# A nanobody against the strand edge of a streptococcal thioredoxin domain

The surface covered by this nanobody centres on an exposed β-strand, flanked by loops and helices, in a thioredoxin domain-containing protein from Streptococcus. Such a strand offers backbone groups for hydrogen bonding, while its side chains point alternately to either side and create distinct surfaces for a binder to match.

Target sequence: MRPKEKETSMTFEEIVANFIPSSVAEVTSAIASGKDMIVFLGRSSCPYCRRFAPKLAQVATDNQKEVYFVDSENAADAAELAAFRENYQLVTVPALLVSYDQHQRAVCDSSLTPDDILAFLTRE

Starting nanobody: QLQLVESGGGLVQAGGSLRLSCTASGSSDKMGWFRQGPGKEREFVAVIRSTSGSKYYVDSVKGRFTISRDNAKNTLYLQMNSLKSEDTAVYYCAAIRNGGIIDFYWGKGTRVTVSS

Co-folded model of the target and the binder:
Amino acid sequence: MRPKEKETSMTFEEIVANFIPSSVAEVTSAIASGKDMIVFLGRSSCPYCRRFAPKLAQVATDNQKEVYFVDSENAADAAELAAFRENYQLVTVPALLVSYDQHQRAVCDSSLTPDDILAFLTRE
Amino acid sequence: QLQLVESGGGLVQAGGSLRLSCTASGSSDKMGWFRQGPGKEREFVAVIRSTSGSKYYVDSVKGRFTISRDNAKNTLYLQMNSLKSEDTAVYYCAAIRNGGIIDFYWGKGTRVTVSS
Repeated sequence: MRPKEKETSMTFEEIVANFIPSSVAEVTSAIASGKDMIVFLGRSSCPYCRRFAPKLAQVATDNQKEVYFVDSENAADAAELAAFRENYQLVTVPALLVSYDQHQRAVCDSSLTPDDILAFLTRE
Repeated sequence: QLQLVESGGGLVQAGGSLRLSCTASGSSDKMGWFRQGPGKEREFVAVIRSTSGSKYYVDSVKGRFTISRDNAKNTLYLQMNSLKSEDTAVYYCAAIRNGGIIDFYWGKGTRVTVSS
């Protein structure tokens, strides 16, 4: 007999455990070196981030995409985070930034569906 | 995809002038210049909007730098006069397309060194 599938939602912390935790400096350096990057900026205290992260995690897992997580409340990064957000116009969280070579794409929209997220993550 | 190629950087004495160029492979809503000095974050220098031609500058370069664009050639210029040692940086051309999702395109940069 198969057990029932999990019937409770995962916490934000459980969902982001599937992502690679990163500092702003590490992300900035990787982008500068031309590494393909998917960056999620968010925080556990944000309800919109809590609703967005499961959708992102589903899409990333289904499509074998690596996601780097930057915590918007990390005090150690505060100055670098402010500059990063200004440079890429990451006005609100959740924010999603994709970098491919010399091209970056940004969106701050927690209402994106999984299909919208996949379209955003796809180059072109 | 939009490709950007900068040129015109070099070594110049303080008080001198340089003109930077950036050729784009297509159109965009805004084009601009950013710079990154030694040990500093990349900072905004100037931007020009494609439709209105409106220009905006960081305070430190107002009156000394002029941004302009040749729409027919998709070429962006930055005329830099009265250069100071503080202007030493790698200058990056940038283009922004905004259709709800914001796309940022960057050139690889051109180095400007201002000696005293």

Residues are numbered sequentially along each chain, without an antibody numbering scheme. All the structures and effects on binding described here come from computation, and none has been measured.

In the starting design, the end of the binder's third complementarity-determining region (CDR3) runs beside the target strand. Binder Ile102, Phe104 and Trp106 form backbone hydrogen bonds with target Ala106, Gln104 and Gln102, respectively. Each trial edits the best design so far, called the baseline, and is compared with it.

## The binder strand beside target His103 and Gln104

Trial 1 changes binder Tyr105 to Asn, and computed binding goes down. The tyrosine lies against target His103 and hydrogen-bonds to it, whereas the variant cannot be placed reliably on the target. Asparagine can still form hydrogen bonds, so the missing ring is a plausible cause. The starting design remains the baseline.

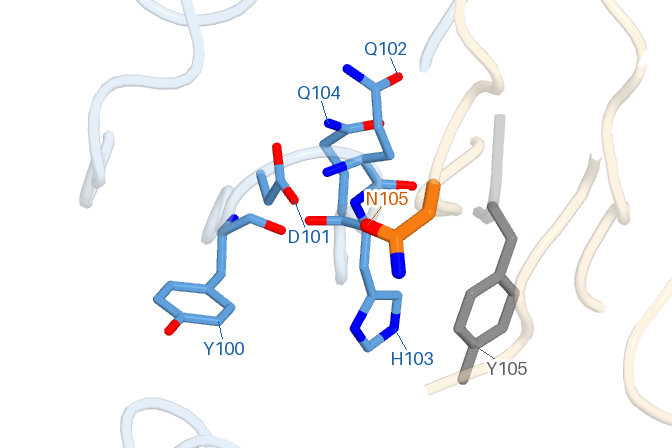
Binder Tyr105 to Asn, overlaid on the earlier pose, with the old side chain gray, the new one orange and target residues, including Gln102, His103 and Gln104, blue. Throughout, dashed lines are the polar contacts of just the one model drawn; the discussion ignores those that don't recur across predictions.

In trial 2, binder Phe104 to Tyr is predicted to impair binding. Phenylalanine nestles among target Tyr88, Gln89 and Gln104, but with tyrosine the model finds no convincing complex. The added hydroxyl may be hard to accommodate there, since burying a polar group without a partner is costly. Phe104 stays.

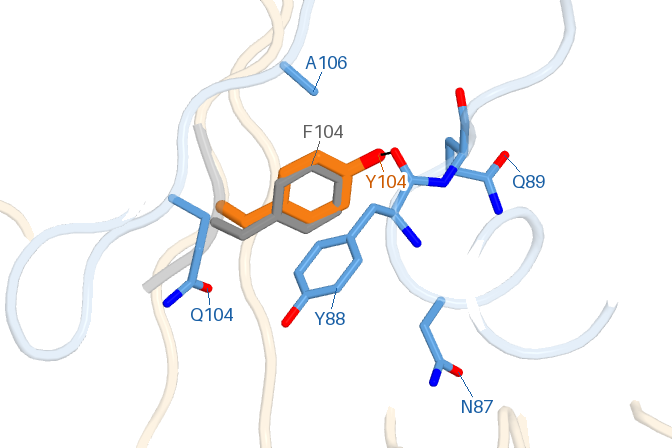
Binder Phe104 to Tyr, near target Tyr88, Gln89 and Gln104.

Trial 3 combines binder Asp103 to Glu with Tyr105 to Asn and comes out behind in the prediction. Both original residues touch and hydrogen-bond to target His103, while the variant's placement is uncertain. Because Asn105 is already unfavorable alone, the result says little about glutamate. Neither edit is kept.

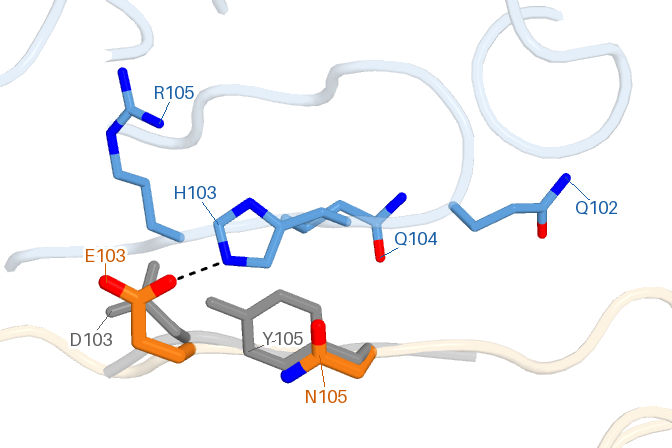
Binder Asp103 to Glu and Tyr105 to Asn, beside target Gln102, His103, Gln104 and Arg105.

Trial 4, binder Phe104 to Leu, leaves computed binding about the same. Leucine preserves the backbone hydrogen bond to target Gln104 and the packing against Tyr88 and Gln104, but gives up Gln89. Binder Ile96 now meets target Gln89, and binder Arg42 gains a backbone hydrogen bond to target Asn87, which may offset the smaller side chain. The baseline does not change.

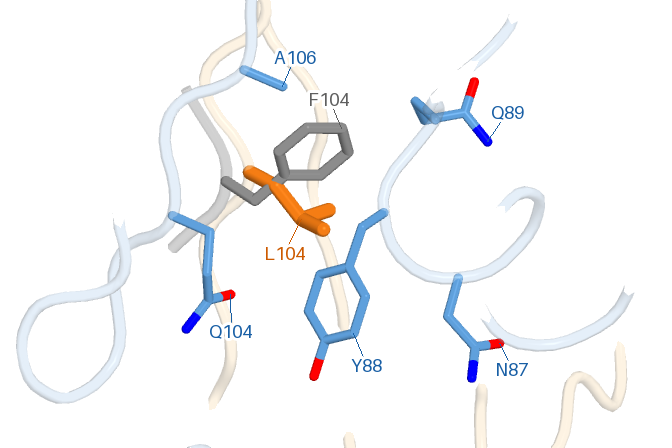
Binder Phe104 to Leu, among target Asn87, Tyr88, Gln89 and Gln104.

## The binder's CDR2 and the surface around target His103

With binder Ser50 to Leu in trial 5, the design is about as likely to bind as before, by the model. This CDR2 position makes no lasting contact with the target as either residue, so the extra hydrophobic surface apparently has nothing to cover. Ser50 is retained.

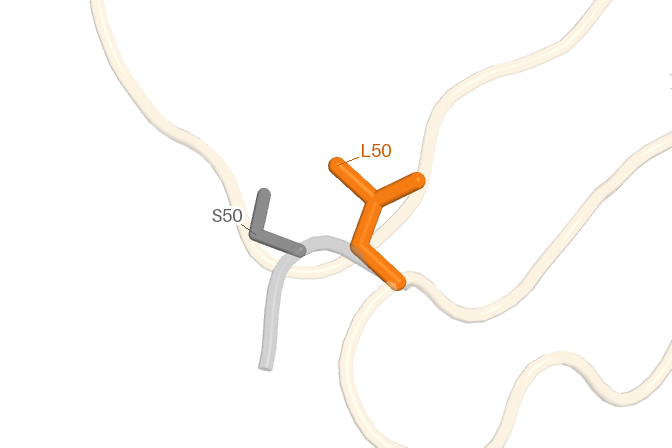
Binder Ser50 to Leu, with no target residue near enough to show.

Trial 6 changes binder Tyr105 to Trp and is predicted to improve binding. Tryptophan still rests against target His103, although the hydrogen bond made by tyrosine is gone. Together with the asparagine result, this suggests that a broad aromatic face matters more here than a polar contact. The Trp105 design becomes the baseline.

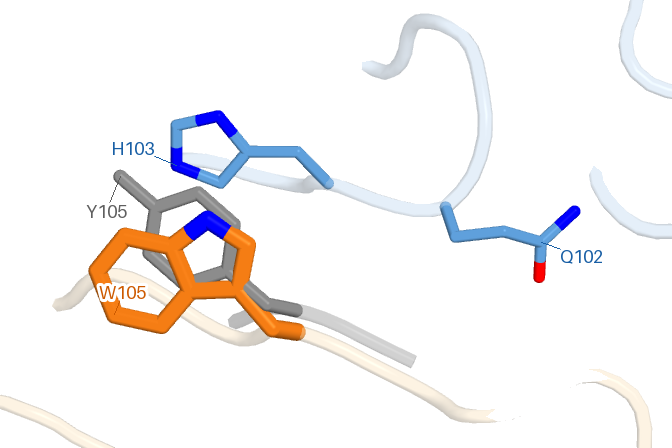
Binder Tyr105 to Trp, beside target Gln102 and His103.

In trial 7, binder Trp105 to Arg makes the design less likely to bind, by the model. Arginine keeps the packing with target His103, hydrogen-bonds to it and forms a salt bridge with target Glu124. However, binder Asp103 now lies near the like charge of that glutamate. This repulsion and the loss of the aromatic face may outweigh the new polar contacts, which must compete with water. Trp105 stays.

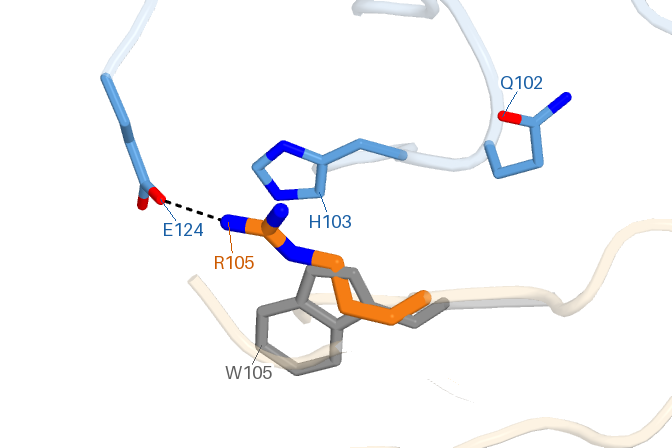
Binder Trp105 to Arg, with target Gln102, His103 and Glu124.

Trial 8, binder Asp103 to Trp, comes out roughly level in the prediction. Aspartate touches and hydrogen-bonds to target His103 and, in this baseline, forms a salt bridge with target Arg105. The variant docks differently, with Trp103 against target Glu14 and Ala17 and hydrogen-bonded to the Glu14 backbone. The tie therefore does not show that tryptophan suits the original site, and the edit is not carried forward.

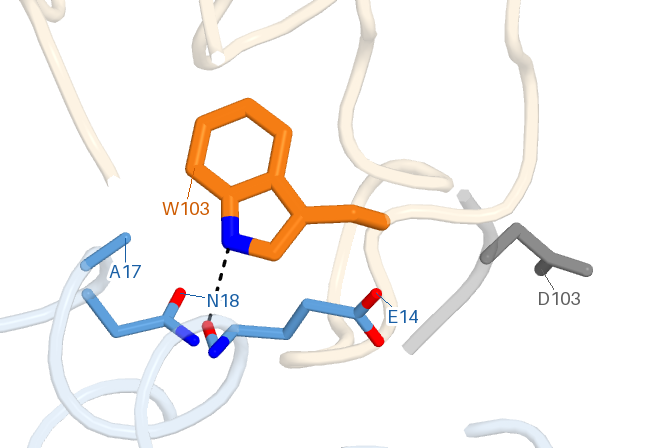
Binder Asp103 to Trp, with the earlier binder overlaid on the variant's pose, near target Glu14, Ala17 and Asn18.

## CDR3 along target Ala106 and Val107

Trial 9 pairs binder Gly100 to Ile with Trp105 to Ser, and computed binding goes down sharply. In the baseline, the glycine only grazes target Ala106 and Val107, while the tryptophan covers target His103. No dependable arrangement emerges for the variant. Losing the large ring would fit the other results at position 105, but the edits cannot be separated, and both are dropped.

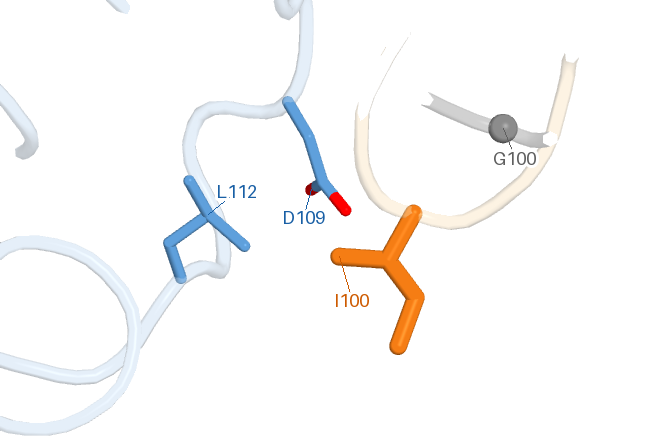
Binder Gly100 to Ile, near target Asp109 and Leu112.

Binder Ile102 to Tyr, in trial 10, comes out behind in the prediction. The backbone hydrogen bond to target Ala106 survives, and the ring adds packing against target Gln89 and Ala106. These contacts do not explain the decline. The baseline keeps Ile102.

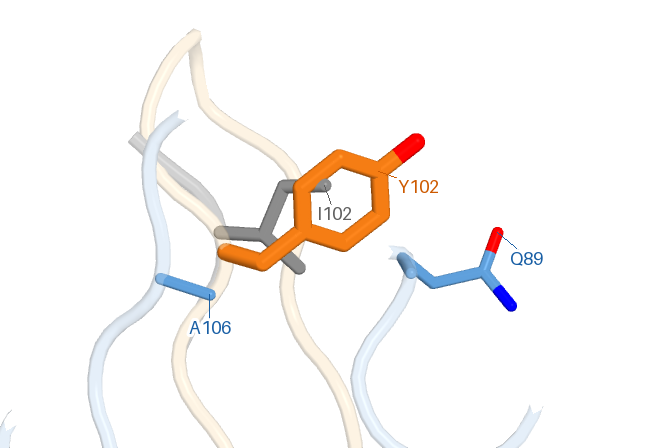
Binder Ile102 to Tyr, beside target Gln89 and Ala106.

Trial 11 changes binder Ile96 to Phe and Gly100 to Met, a combination predicted to impair binding. Ile96 originally brushes target Gln89, and Gly100 makes similarly faint contact with target Ala106 and Val107. With both enlarged, the model cannot settle on a placement. Crowding or an altered loop shape is possible, but neither edit can be singled out, and neither is kept.

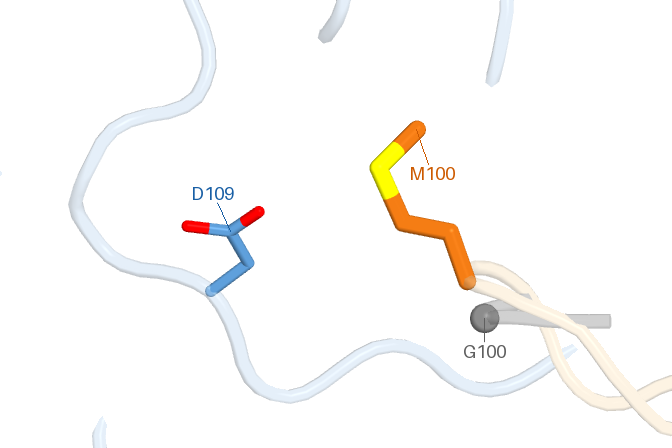
Binder Gly100 to Met, near target Asp109.

In trial 12, binder Ile101 to Phe makes the design far more likely to bind, by the model. Isoleucine contacts target Val107 and Phe120, and phenylalanine extends this coverage to target Arg105 and Leu112. The larger ring probably fills this mostly hydrophobic patch more completely. Elsewhere, binder Arg42 gains packing and a hydrogen bond with target Asn87, and binder Asp103 settles against target Arg105. The new baseline carries Phe101 and Trp105.

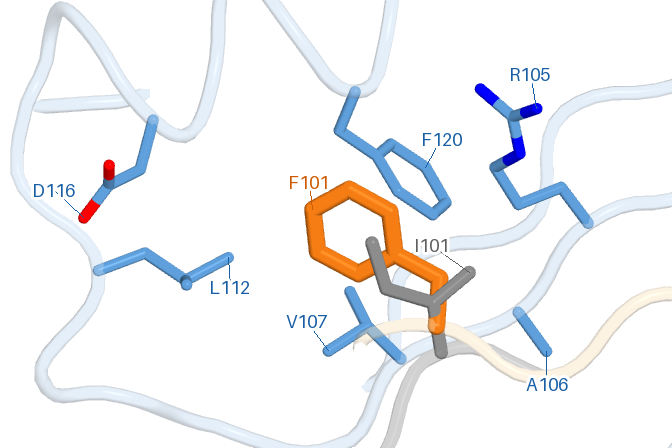
Binder Ile101 to Phe, among target Arg105, Val107, Leu112 and Phe120.

## The face bearing target His103, Arg105 and Phe120

Trial 13 applies binder Asp103 to Trp to this baseline, and computed binding goes down steeply. The aspartate lies against target His103 and Arg105, hydrogen-bonding to the first and pairing its charge with the second. Tryptophan cannot supply that charge, and this time no credible docking appears at any site. An edit that seems neutral in one background can thus be costly in another. Asp103 stays.

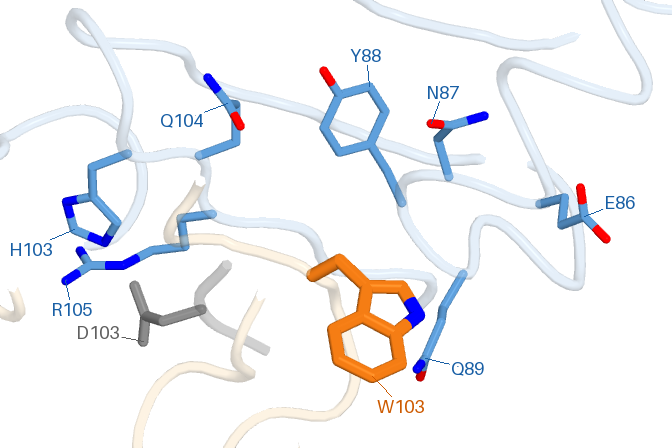
Binder Asp103 to Trp, overlaid on the earlier pose, with target residues including Tyr88, His103, Gln104 and Arg105.

Trial 14, binder Asp103 to Ile, is predicted to impair binding severely. An isoleucine side chain can make neither the hydrogen bond to target His103 nor the salt bridge to target Arg105, and the complex becomes uncertain. Since isoleucine is much smaller than tryptophan, the lost carboxylate is a likelier shared cause than bulk alone. The baseline stands.

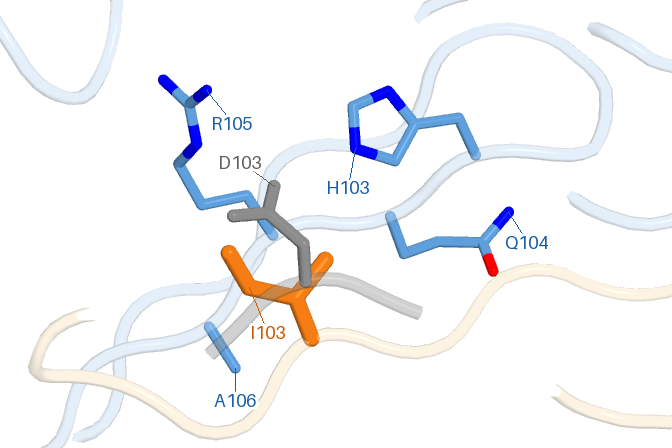
Binder Asp103 to Ile, overlaid on the earlier pose, beside target His103, Gln104, Arg105 and Ala106.

Trial 15 combines binder Thr51 to Ser with Phe101 to Ile and comes out far behind in the prediction. Position 51 has no persistent target contact in either form. Ile101 reaches target Arg105, Val107 and Phe120 but no longer Leu112. Binder Arg42 also loses its packing and hydrogen bond with target Asn87, and binder Asp103 loses its salt bridge. Trial 12 isolates the opposite edit at position 101, so removing the ring is the probable cause. Both edits are discarded.

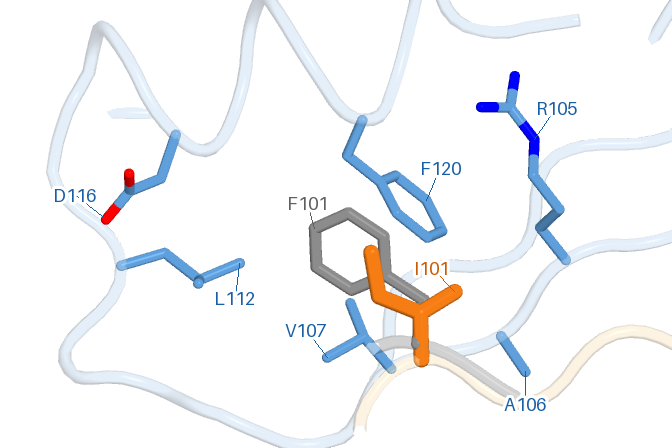
Binder Phe101 to Ile, among target Arg105, Val107, Leu112 and Phe120.

With binder Trp105 to His in trial 16, the design is much less likely to bind, by the model. Both rings lie against target His103, so the contacts alone do not account for so large a change. Histidine's smaller, more polar ring may cover that surface less effectively. Trp105 is retained.

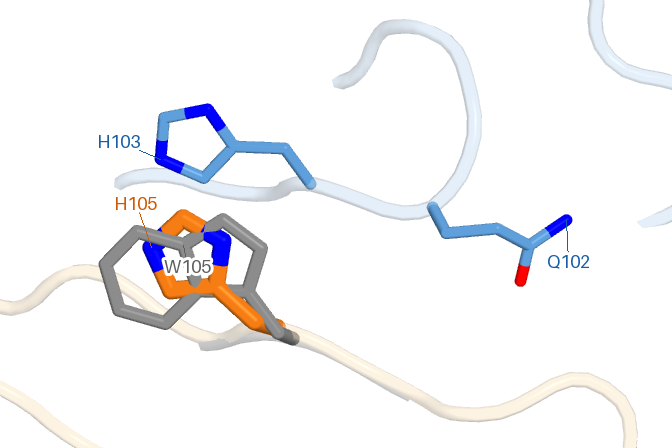
Binder Trp105 to His, beside target Gln102 and His103.

Trial 17 changes binder Phe101 to Val and Ile102 to Tyr, and computed binding goes down a long way. The baseline sets Phe101 on the patch around target Val107 and Phe120 and pairs the Ile102 backbone with target Ala106. The variant has no trustworthy placement. Tyr102 is unfavorable alone, and valine is smaller even than isoleucine, so both edits may contribute. Neither is carried forward.

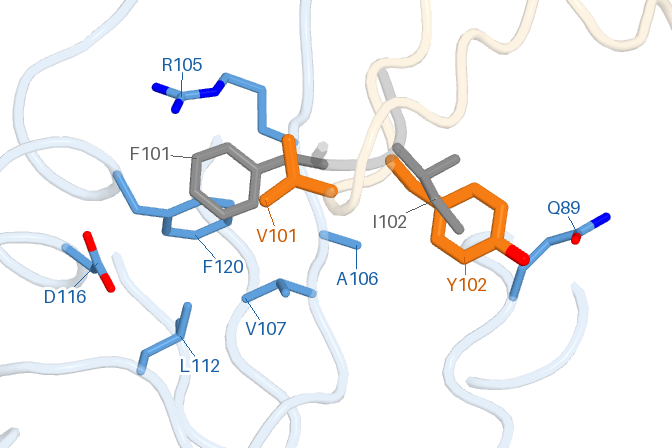
Binder Phe101 to Val and Ile102 to Tyr, near target Gln89, Ala106, Val107 and Phe120.

## The flanks of the paired strands

Trial 18 changes binder Gly100 to Val and Phe104 to Leu, and computed binding goes up. Neither glycine nor valine holds a steady target contact here. Like phenylalanine, Leu104 meets target Tyr88 and Gln89 and pairs with the Gln104 backbone, but it also packs against Gln104. Binder Ile96 and Ile102 gain contact with target Gln89, while binder Asp103 loses its packing against target Arg105.

Valine may restrict the loop's flexibility, and leucine may let its neighbors draw closer. Leu104 alone is neutral in an earlier background and Val100 is never tried alone, so the credit belongs to the pair. Both join the baseline.

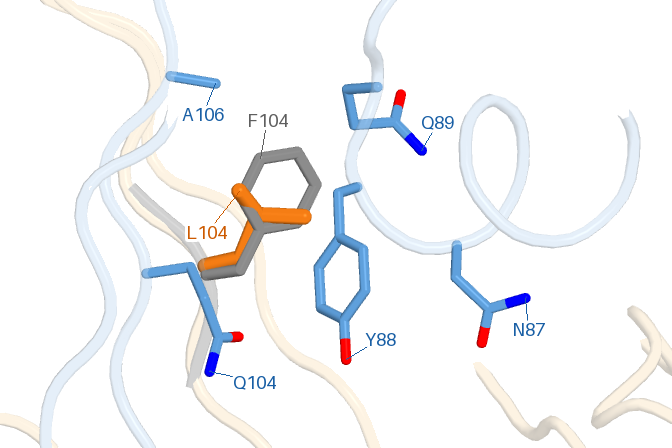
Binder Phe104 to Leu, with target Tyr88, Gln89, Gln104 and Ala106.

In trial 19, binder Trp105 to His is applied to this baseline and comes out far behind in the prediction. Tryptophan leans on target His103, whereas the histidine variant cannot be positioned with confidence. This agrees with trial 16 and suggests that a small aromatic ring is insufficient here. Trp105 stays.

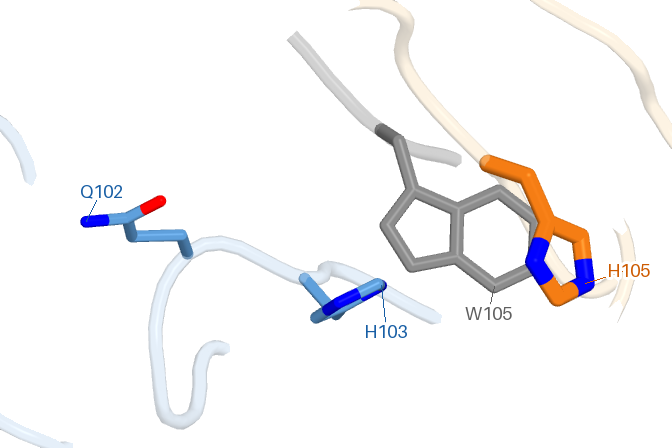
Binder Trp105 to His, near target Gln102 and His103.

## The whole interface

The best design overall comes from trial 18 and carries Gly100 to Val, Ile101 to Phe, Phe104 to Leu and Tyr105 to Trp. By the model, it is far more likely to bind than the starting nanobody, and its interface is predicted with confidence.

Final nanobody: QLQLVESGGGLVQAGGSLRLSCTASGSSDKMGWFRQGPGKEREFVAVIRSTSGSKYYVDSVKGRFTISRDNAKNTLYLQMNSLKSEDTAVYYCAAIRNGVFIDLWWGKGTRVTVSS

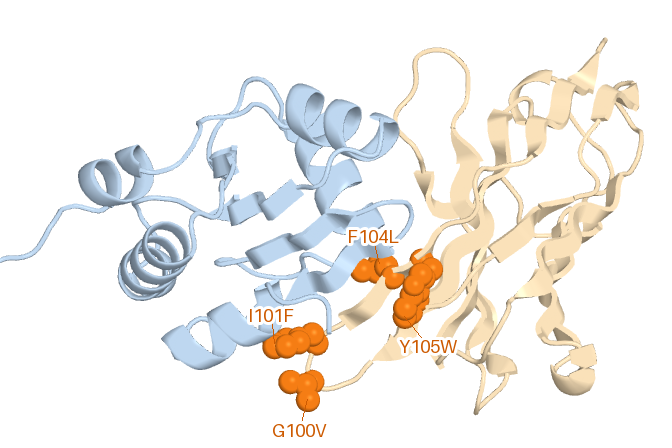
The final complex, with the target pale blue, the binder pale orange and the side chains that differ from the start shown as orange spheres.

The predictions favor a binder that pairs its backbone with the target strand, joining binder positions 102, 104 and 106 to target Ala106, Gln104 and Gln102. The framework supports this pairing: binder Phe34, Arg42 and Trp106 gather around target Asn87, and binder Phe44 meets target Glu86. Binder Glu41 touches target Glu80 and Ala83, bringing like charges together at a position no trial tests.

On one side of the strand, the predictions favor phenylalanine at binder position 101 for the hydrophobic patch at target Val107 and Phe120, aspartate at 103 for target His103 and Arg105, and the broad ring of tryptophan at 105 against target His103. On the other side, toward target Tyr88 and Gln89, they favor nonpolar side chains, with isoleucine at binder position 102 and phenylalanine or leucine at 104. Leucine comes out ahead when accompanied by binder Val100.

The changes to avoid, according to the model, are smaller aliphatic residues at binder position 101, tyrosine at 102 or 104, hydrophobic replacements for Asp103, and small or charged residues at 105, even when a replacement appears to add contacts.